# Side-chain changes in a nanobody directed at a CpsB/CapC tyrosine phosphatase

The binder covers a patch of helix, strand and loop on a CpsB/CapC family capsule biosynthesis tyrosine phosphatase from Lactobacillus delbrueckii. It is a 122-residue nanobody, numbered sequentially along its chain rather than by an antibody scheme. All structures and binding outcomes here come from computation, and none is measured.

Target sequence: MIFQLSCEGITPVIAHPERNAQIIAEPQRLYKFVDDGGLAQVTATSLVGAFGEQVQRTAKEFVKCGLVQVVASDAHTLKNRGFGKIVVLQ

Starting binder sequence: QVQLVESGGGLVQAGASLRLSCAASGSIDDDNINVFGWYRQAPGKQRELVAAIEGKYDEANYADSVKGRFTISRDRAKNMVYLQMNSLKPEDTAVYYCNFQDFGPYDHYESWGQGTQVTVSS

This is the structural model for those sequences.
């Protein structure tokens, strides 16, 4: 999927992975996604703790690991920031 | 580190507007993810987030209780963060604090202002 979209000039974006239970439980899913060329979008409100300590810790860890390319409230706004064609994944 | 000084608080009647200002001084690393925020704390209550603005693209987020009434903004040239508060209600009465958080690759740090009192009378 990611490799195929990249060949078509489309960049996949995972929105707020810090709030995704499967990614929180298995962060390796996000590591592989980013390694394959995907982007991770985190929210400022997650980083400052508005969604609780677990989400905050996860968001901070993703930043420290170099996995976060975008901080935004809505991944669809990325098309206005020079990212080209994107598809947003939940 | 960044130092923060709030101003603009006061006593107003319900329905009035106020603009809070937060002067930030010190060095901000523009390569880091950073967030300015306004928080408030009423007597006997926990401090709560009111609004946050992401430092690179100025994207704003609001608590549900203030959406449509409050606007957070930033003047990068003056290193100022503002909170425009319209249609004020007695329940908005609180000490309002400016906050800055920097999420660098190795260190995360947080700075708070001293707070400014906002009192809304009926």
């Amino acid at each position: 999927m990611i490799f195929q979209l990249s060949c078509e000039g489309i960049t996949p974006v995972i929105a707020h992975p810090e709030r995704n239970a499967q990614i929180i439980a298995e962060p390796q899913r996000l590591y592989k996604f980013v390694d394959d060329g995907g982007l991770a979008q985190v929210t400022a409100t997650s980083l400052v703790g508005a969604f609780g300590e677990q989400v905050q810790r996860t968001a901070k860890e993703f930043v420290k690991c170099g996995l976060v390319q975008v901080v935004a409230s809505d991944a669809h706004t990325l098309k206005n920031r020079g990212f080209g064609k994107i598809v947003v994944l939940q | 580190q960044v130092q923060l000084v709030e101003s603009g608080g006061g006593l107003v009647q319900a329905g009035a507007s106020l603009r809070l200002s937060c002067a930030a001084s010190g060095s901000i690393d523009d390569d880091n993810i950073n967030v300015f925020g306004w928080y408030r704390q009423a007597p006997g209550k926990q401090r709560e987030l009111v609004a946050a603005i992401e430092g690179k693209y100025d994207e704003a987020n609001y608590a549900d209780s203030v959406k449509g009434r409050f606007t957070i903004s930033r003047d990068r040239a003056k290193n100022m963060v503002y909170l425009q508060m319209n249609s004020l209600k007695p329940e908005d009465t609180a000490v309002y604090y400016c906050n800055f958080q920097d999420f660098g690759p190795y260190d995360h740090y947080e700075s708070w202002g001293q707070g400014t009192q906002v009192t809304v009378s009926s």

In the starting model, the binder's CDR1 meets the target's Ala44, Val48, Val63 and Val71. CDR2 reaches the target's Thr45, Val71 to Ser73 and Arg81, while CDR3 lies against its Leu47, Val48, Lys60 and Lys64. Every change is made in the binder, and each variant is compared with its parent, the best design up to that point.

## 1. Glu59 to Leu

As long as Glu59 to Leu is included, the binder is predicted to underperform the parent. In CDR2, Glu59 forms a salt bridge with the target's Arg81 and hydrogen bonds with its Ser73, including the backbone. Leucine's side chain can supply neither, which may explain why the variant has no reliable docked position. The parent stays.

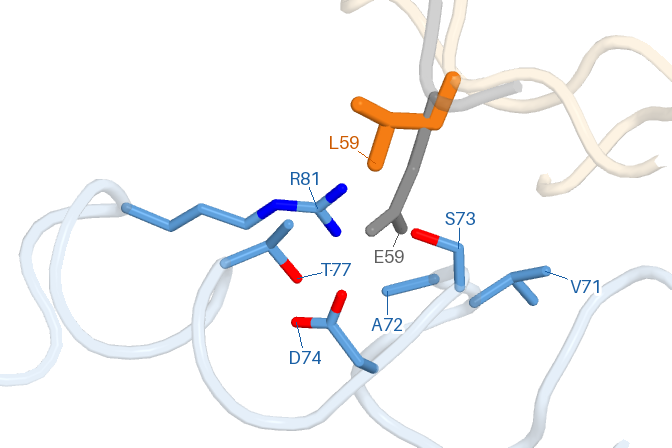
Glu59 to Leu near the target's Ala72, Ser73 and Arg81, with the old side chain gray, the new one orange and target residues blue. Here and below, any dashes link polar atoms that lie close in one sampled model; the discussion ignores those that don't recur across predictions.

## 2. Glu54 to Tyr and Glu59 to Ile

For the variant with Glu54 to Tyr and Glu59 to Ile, we'd expect binding to be far weaker than the parent's. Glu54, also in CDR2, rests against the target's Val71. The variant puts a bulky ring there and again removes the polar links of Glu59. No dependable complex emerges to separate these effects, and both changes are dropped.

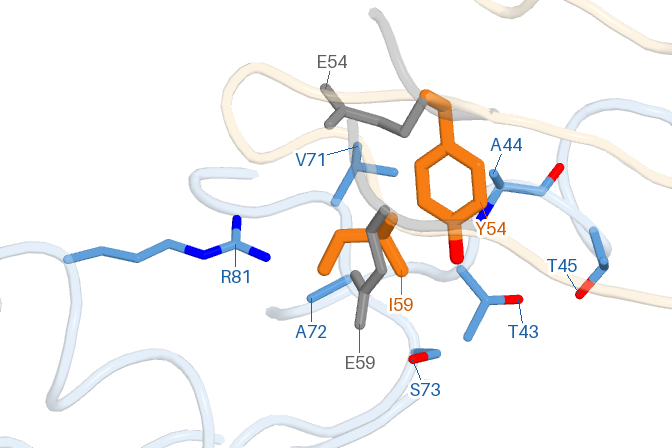
Glu54 to Tyr and Glu59 to Ile, laid onto the parent's pose near the target's Val71, Ser73 and Arg81.

## 3. Ile33 to Pro, Tyr57 to Phe and Asn61 to Val

Carrying Ile33 to Pro, Tyr57 to Phe and Asn61 to Val, the design is predicted to be a weaker binder than the parent. Ile33 in CDR1 touches the target's Val63 and Val71, while Tyr57 and Asn61 in CDR2 meet its Arg81 and Thr45, respectively. Proline constrains the backbone and the other changes remove polar groups, but the docking is too uncertain to single out a cause. None is kept.

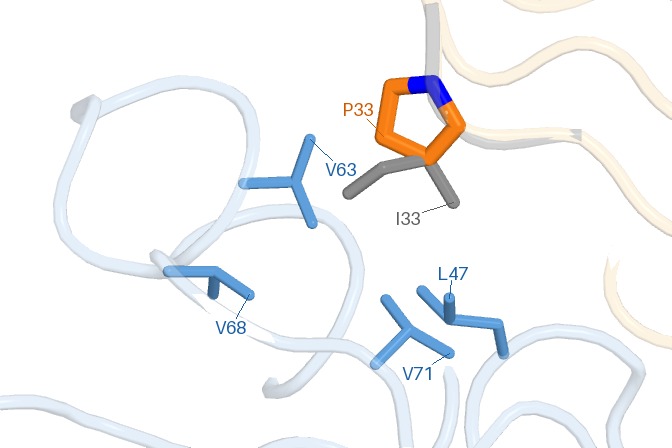
Ile33 to Pro, laid onto the parent's pose near the target's Leu47, Val63 and Val71.

## 4. Tyr106 to Gln

With Tyr106 to Gln included, the binder is expected to track the parent closely. This CDR3 position only grazes the target's Lys64 with either side chain, so the ring seems to contribute little. Tyr106 stays.

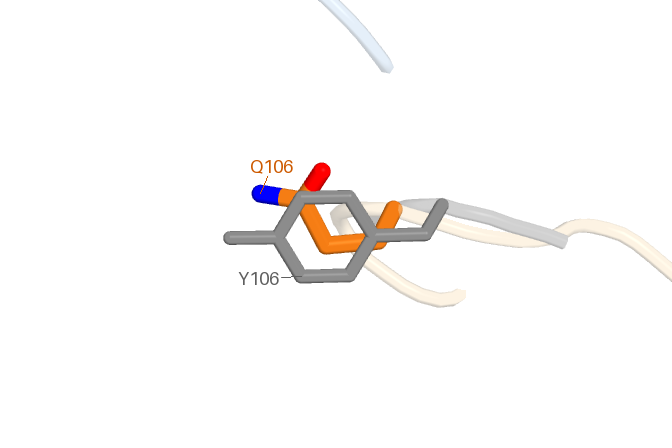
Tyr106 to Gln, with no target residue close enough to be drawn.

## 5. Glu54 to Asp and Asn61 to Ser

For the variant with Glu54 to Asp and Asn61 to Ser, we'd expect stronger binding than the parent's. Both side chains shorten, and the binder shifts. Position 54 moves from the target's Val71 to its Ala44, and Ser61 adds a hydrogen bond to the existing contact with the target's Thr45.

Elsewhere, the binder's Ile33, Ala52 and framework Leu49 gain contacts with the target's Leu47, Thr45 and Ala50, respectively. Tyr57 leaves the target's Arg81, and Glu59 loses its bond to the backbone of the target's Ser73. Shorter side chains may let CDR2 settle closer around Thr45, though neither change is tested alone. This variant becomes the parent.

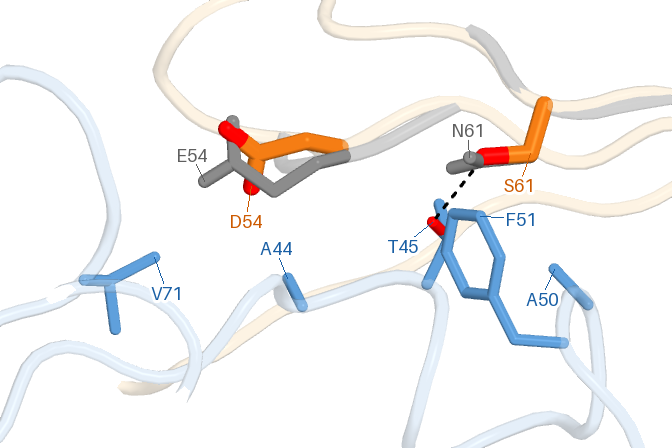
Glu54 to Asp and Asn61 to Ser near the target's Ala44, Thr45 and Val71, with the old binder laid onto the new pose.

## 6. Ile53 to Val

Carrying Ile53 to Val, the design is predicted to bind much as the parent does. Either residue at this CDR2 position merely brushes the target's Thr45, so losing one carbon appears to matter little. Ile53 is retained.

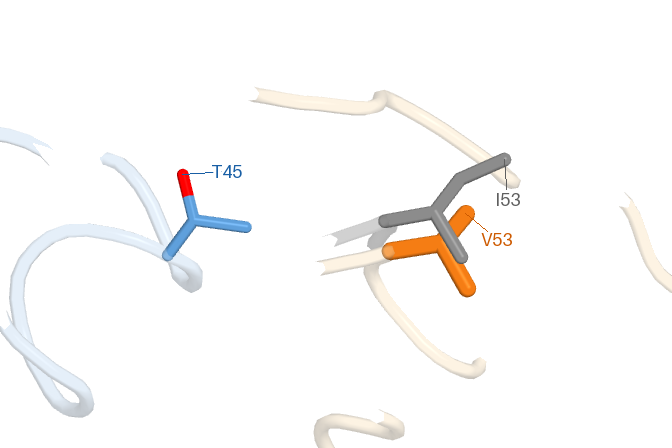
Ile53 to Val beside the target's Thr45.

## 7. Asp54 to Ile and Tyr57 to Phe

As long as Asp54 to Ile and Tyr57 to Phe are included, the binder is predicted to fall far short of the parent. Asp54 sits against the target's Ala44, and Tyr57 now touches the target's Ala72 and hydrogen bonds to its Asp74. Isoleucine removes a charge and phenylalanine a hydroxyl. Either could matter, but the model cannot place the variant reliably, and both are discarded.

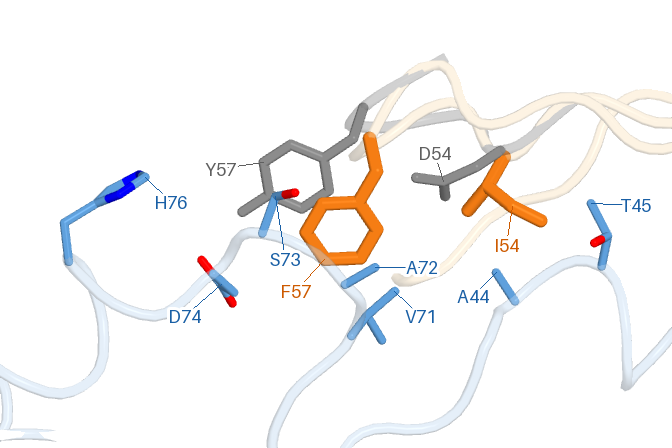
Asp54 to Ile and Tyr57 to Phe, laid onto the parent's pose near the target's Ala44, Ala72 and Asp74.

## 8. Ile53 to Val, Tyr57 to Thr and Ser61 to Val

For the variant with Ile53 to Val, Tyr57 to Thr and Ser61 to Val, we'd expect weaker binding than the parent's. Neither Val53 nor Thr57 keeps a consistent hold on the target. Val61 reaches the target's Ala50 and Phe51 but cannot make serine's hydrogen bond to Thr45.

The binder shifts, and its Glu59 gains a salt bridge to the target's Arg19 and a hydrogen bond to Thr45. However, its Leu49, Ala52 and Gln101 lose the target's Ala50, Thr45 and Val48, respectively. The gains apparently do not cover the losses, and the parent stays.

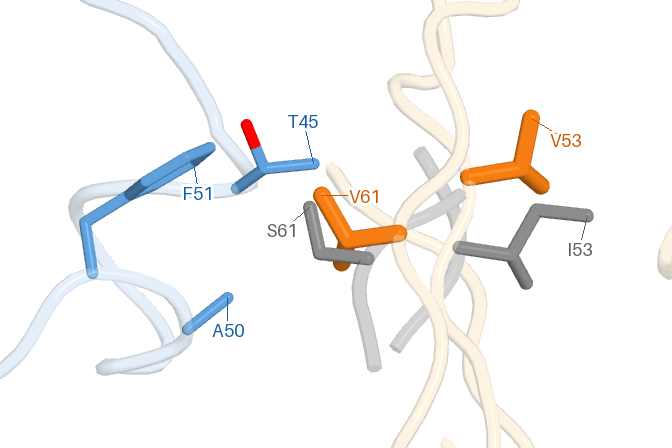
Ile53 to Val and Ser61 to Val near the target's Thr45, Ala50 and Phe51.

## 9. Ile33 to Val, Ala52 to Ile and Phe103 to Trp

Carrying Ile33 to Val, Ala52 to Ile and Phe103 to Trp, the design is predicted to be a much weaker binder than the parent. Ile33 contacts the target's Leu47, Val63 and Val71, Ala52 in CDR2 meets its Thr45, and Phe103 in CDR3 covers its Leu47 and Val48. All the replacements remain hydrophobic, so a mismatch in size or shape is plausible, although no trustworthy complex shows where. None is kept.

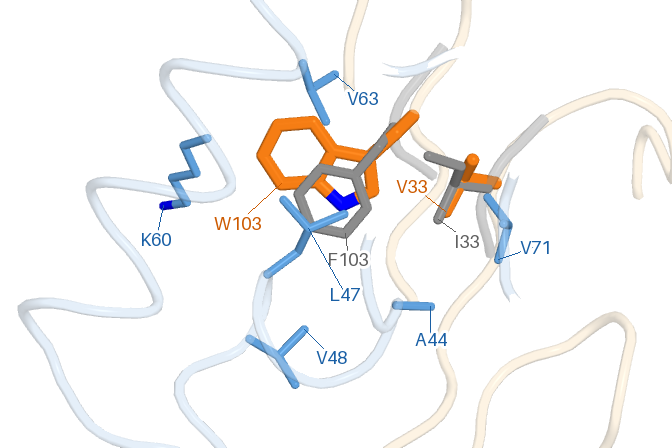
Ile33 to Val and Phe103 to Trp, laid onto the parent's pose near the target's Leu47, Val48 and Val63.

## 10. Ala52 to Arg

With Ala52 to Arg included, the binder is expected to underperform the parent by a wide margin. Alanine's methyl group lies directly against the target's Thr45. A long, charged side chain probably has no room there, consistent with the variant's lack of a well-defined binding position. Ala52 stays.

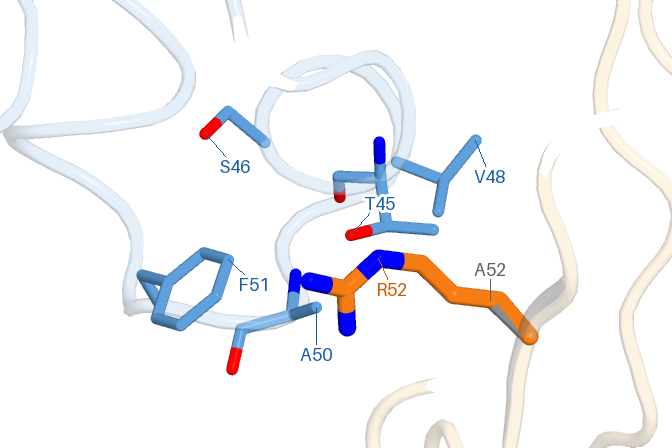
Ala52 to Arg, laid onto the parent's pose near the target's Thr45, Val48 and Phe51.

## 11. Lys56 to Arg and Glu59 to Pro

For the variant with Lys56 to Arg and Glu59 to Pro, we'd expect binding on par with the parent's. Position 56 in CDR2 makes no lasting contact with either side chain. Glu59 by now only skims the target's Thr45 and Ala72, and proline gives up even that. The glutamate thus seems dispensable in this pose, unlike in the starting one. Neither change is adopted.

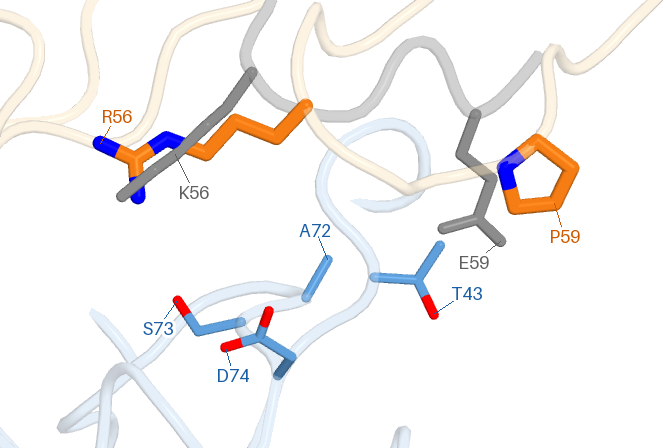
Lys56 to Arg and Glu59 to Pro near the target's Thr43, Ala72 and Asp74.

## 12. Tyr57 to Asn

Carrying Tyr57 to Asn, the design is predicted to be a stronger binder than the parent. Tyrosine's contact with the target's Ala72 and hydrogen bond to its Asp74 give way to a contact with its Ser73. A smaller amide may suit this polar loop, but the contacts alone do not explain the gain. This variant becomes the parent.

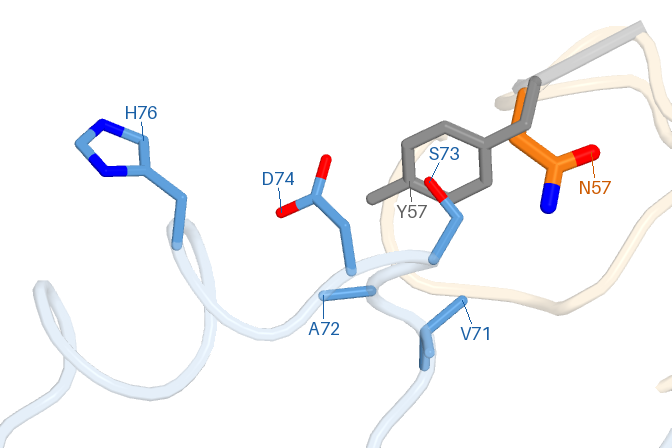
Tyr57 to Asn beside the target's Ala72, Ser73 and Asp74.

## 13. Lys56 to Met, Ser61 to Gln and Phe103 to Asp

As long as Lys56 to Met, Ser61 to Gln and Phe103 to Asp are included, the binder is predicted to lag far behind the parent. Lys56 now leans on the target's Val71, which methionine hardly reaches. Gln61 extends to the target's Ala50 and Phe51 but loses the hydrogen bond to Thr45. Asp103 keeps the target's Leu47 and loses its Val48, which the binder's Leu49 picks up. The missing bond and a charge placed beside leucine are both plausible costs. The parent stays.

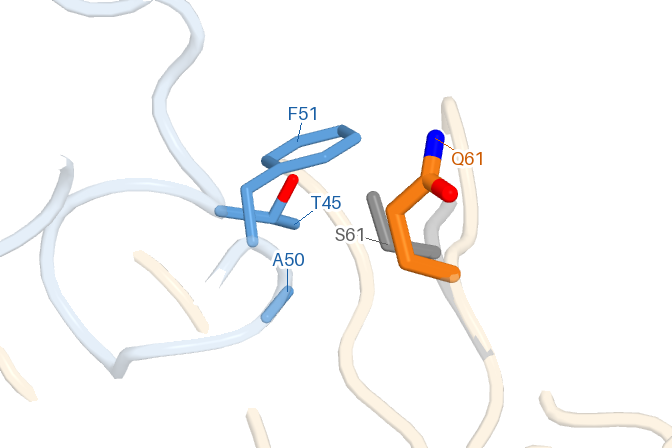
Ser61 to Gln near the target's Thr45, Ala50 and Phe51.

## 14. Ile33 to Tyr, Asn57 to Gln and Pro105 to Gln

For the variant with Ile33 to Tyr, Asn57 to Gln and Pro105 to Gln, we'd expect stronger binding than the parent's. Ile33 touches the target's Ala44 and Leu47. Tyr33 keeps these, extends to Gln41, Val42, Val63 and Val68 through Val70, and hydrogen bonds to the backbone of Val42 and Gln69. A ring tipped with a hydroxyl suits such a site, where nonpolar side chains surround available backbone groups.

Gln57 trades the contact with the target's Ser73 for a hydrogen bond to the backbone of its Val71. In CDR3, Gln105 lies against the target's Lys64 and Gly66, whereas proline only grazes Lys64. The changes share the credit, and all are carried into the new parent.

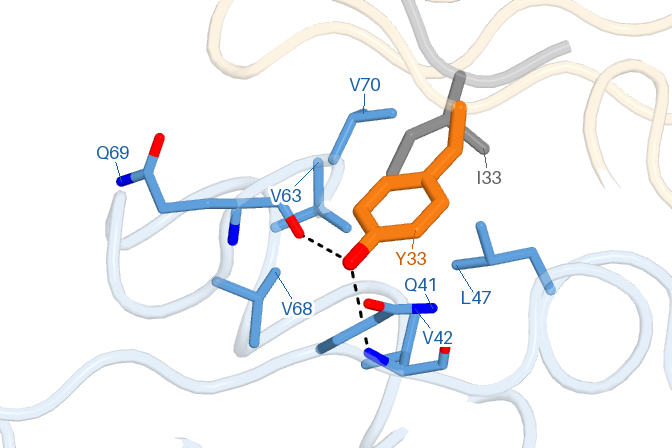
Ile33 to Tyr among the target's Val42, Leu47, Val63 and Gln69.

## 15. Ala52 to Thr

Carrying Ala52 to Thr, the design is predicted to be a far weaker binder than the parent. Threonine is only modestly larger than the alanine facing the target's Thr45, yet the model finds no convincing complex. Together with the arginine result, this suggests very little spare room. Ala52 is retained.

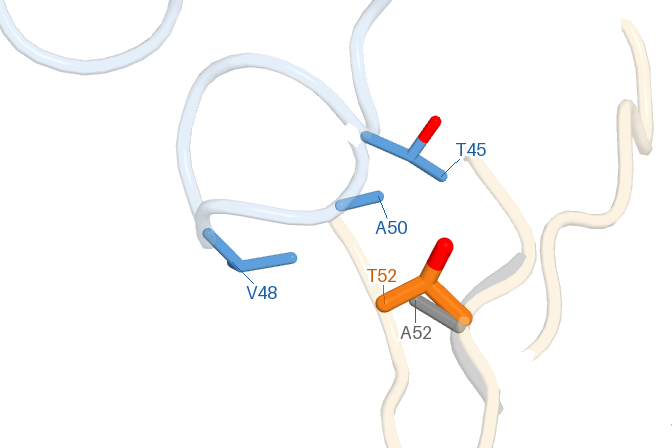
Ala52 to Thr, laid onto the parent's pose near the target's Thr45, Val48 and Ala50.

## 16. Tyr33 to Phe, Asp54 to Asn and Lys56 to Leu

With Tyr33 to Phe, Asp54 to Asn and Lys56 to Leu included, the binder is expected to underperform the parent severely. Phenylalanine lacks the hydroxyl that probably links Tyr33 to the backbone of the target's Val42 and Gln69. The other changes remove charges beside the target's Ala44 and Val70, respectively. The variant's placement is uncertain, so the loss cannot be assigned to any one change, and all are dropped.

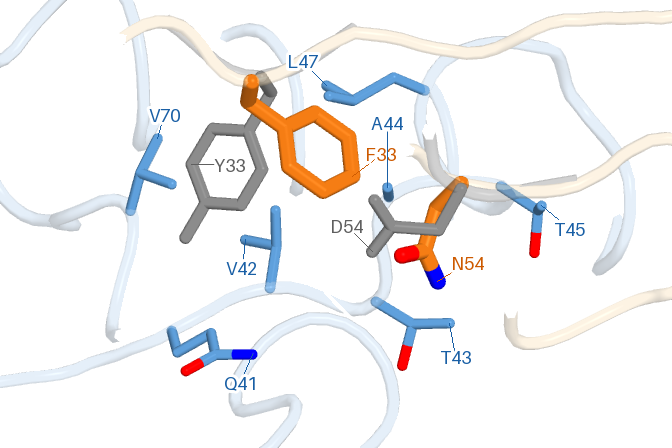
Tyr33 to Phe and Asp54 to Asn, laid onto the parent's pose near the target's Val42, Ala44 and Leu47.

## 17. Lys56 to Arg

For the Lys56 to Arg variant, we'd expect binding to match the parent's. Both side chains are long and positively charged, and both rest against the target's Val70, so they appear interchangeable. Lys56 stays.

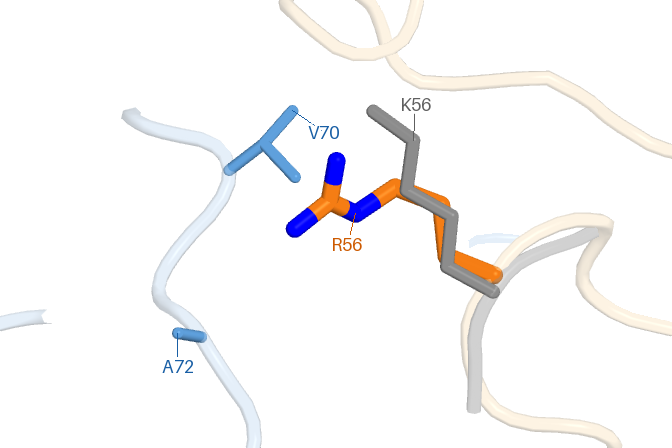
Lys56 to Arg beside the target's Val70 and Ala72.

## The final design and what the target asks of a binder

The best design is variant 14, which differs from the start by Ile33 to Tyr, Glu54 to Asp, Tyr57 to Gln, Asn61 to Ser and Pro105 to Gln. Its interface is modelled with confidence, and its predicted binding is far better than the starting design's.

Final binder sequence: QVQLVESGGGLVQAGASLRLSCAASGSIDDDNYNVFGWYRQAPGKQRELVAAIDGKQDEASYADSVKGRFTISRDRAKNMVYLQMNSLKPEDTAVYYCNFQDFGQYDHYESWGQGTQVTVSS

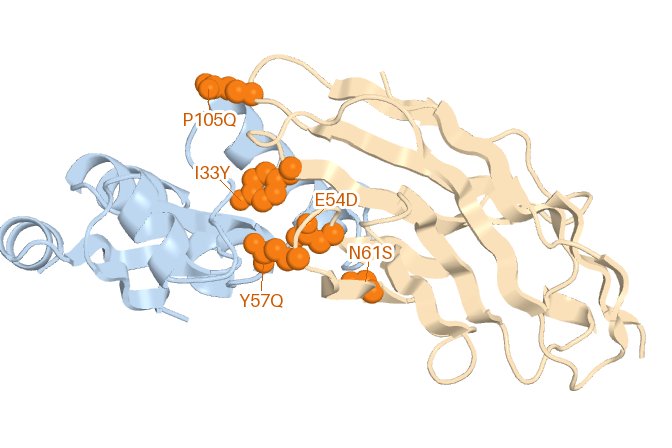
The whole final complex, with the target pale blue, the binder pale orange and the side chains that differ from the start as orange spheres.

The predictions favor a binder that covers the target's nonpolar patch and meets the polar groups within it. Tyrosine at binder position 33 does both, lying among the target's Leu47, Val63 and Val68 while bonding to its backbone. The binder's hydrophobic Val35, Leu49 and Phe103 cover the target's Ala44, Leu47, Val48 and Ala50.

Around the target's Ala44 and Thr45, the models prefer small binder residues: alanine at 52, a short acid at 54 and a hydrogen-bonding serine at 61. Amides fit at 57, beside the target's loop from Val71 to Ser73, and at 105, beside its Lys64. Position 56 accepts lysine or arginine, while 53 and 106 tolerate the single changes tried.

The clearest thing to avoid is added bulk at position 52. The predictions also disfavor removing the hydroxyl at 33 or 61, removing the acid at 54 and placing a charge at 103, although these warnings rest on variants with several changes at once.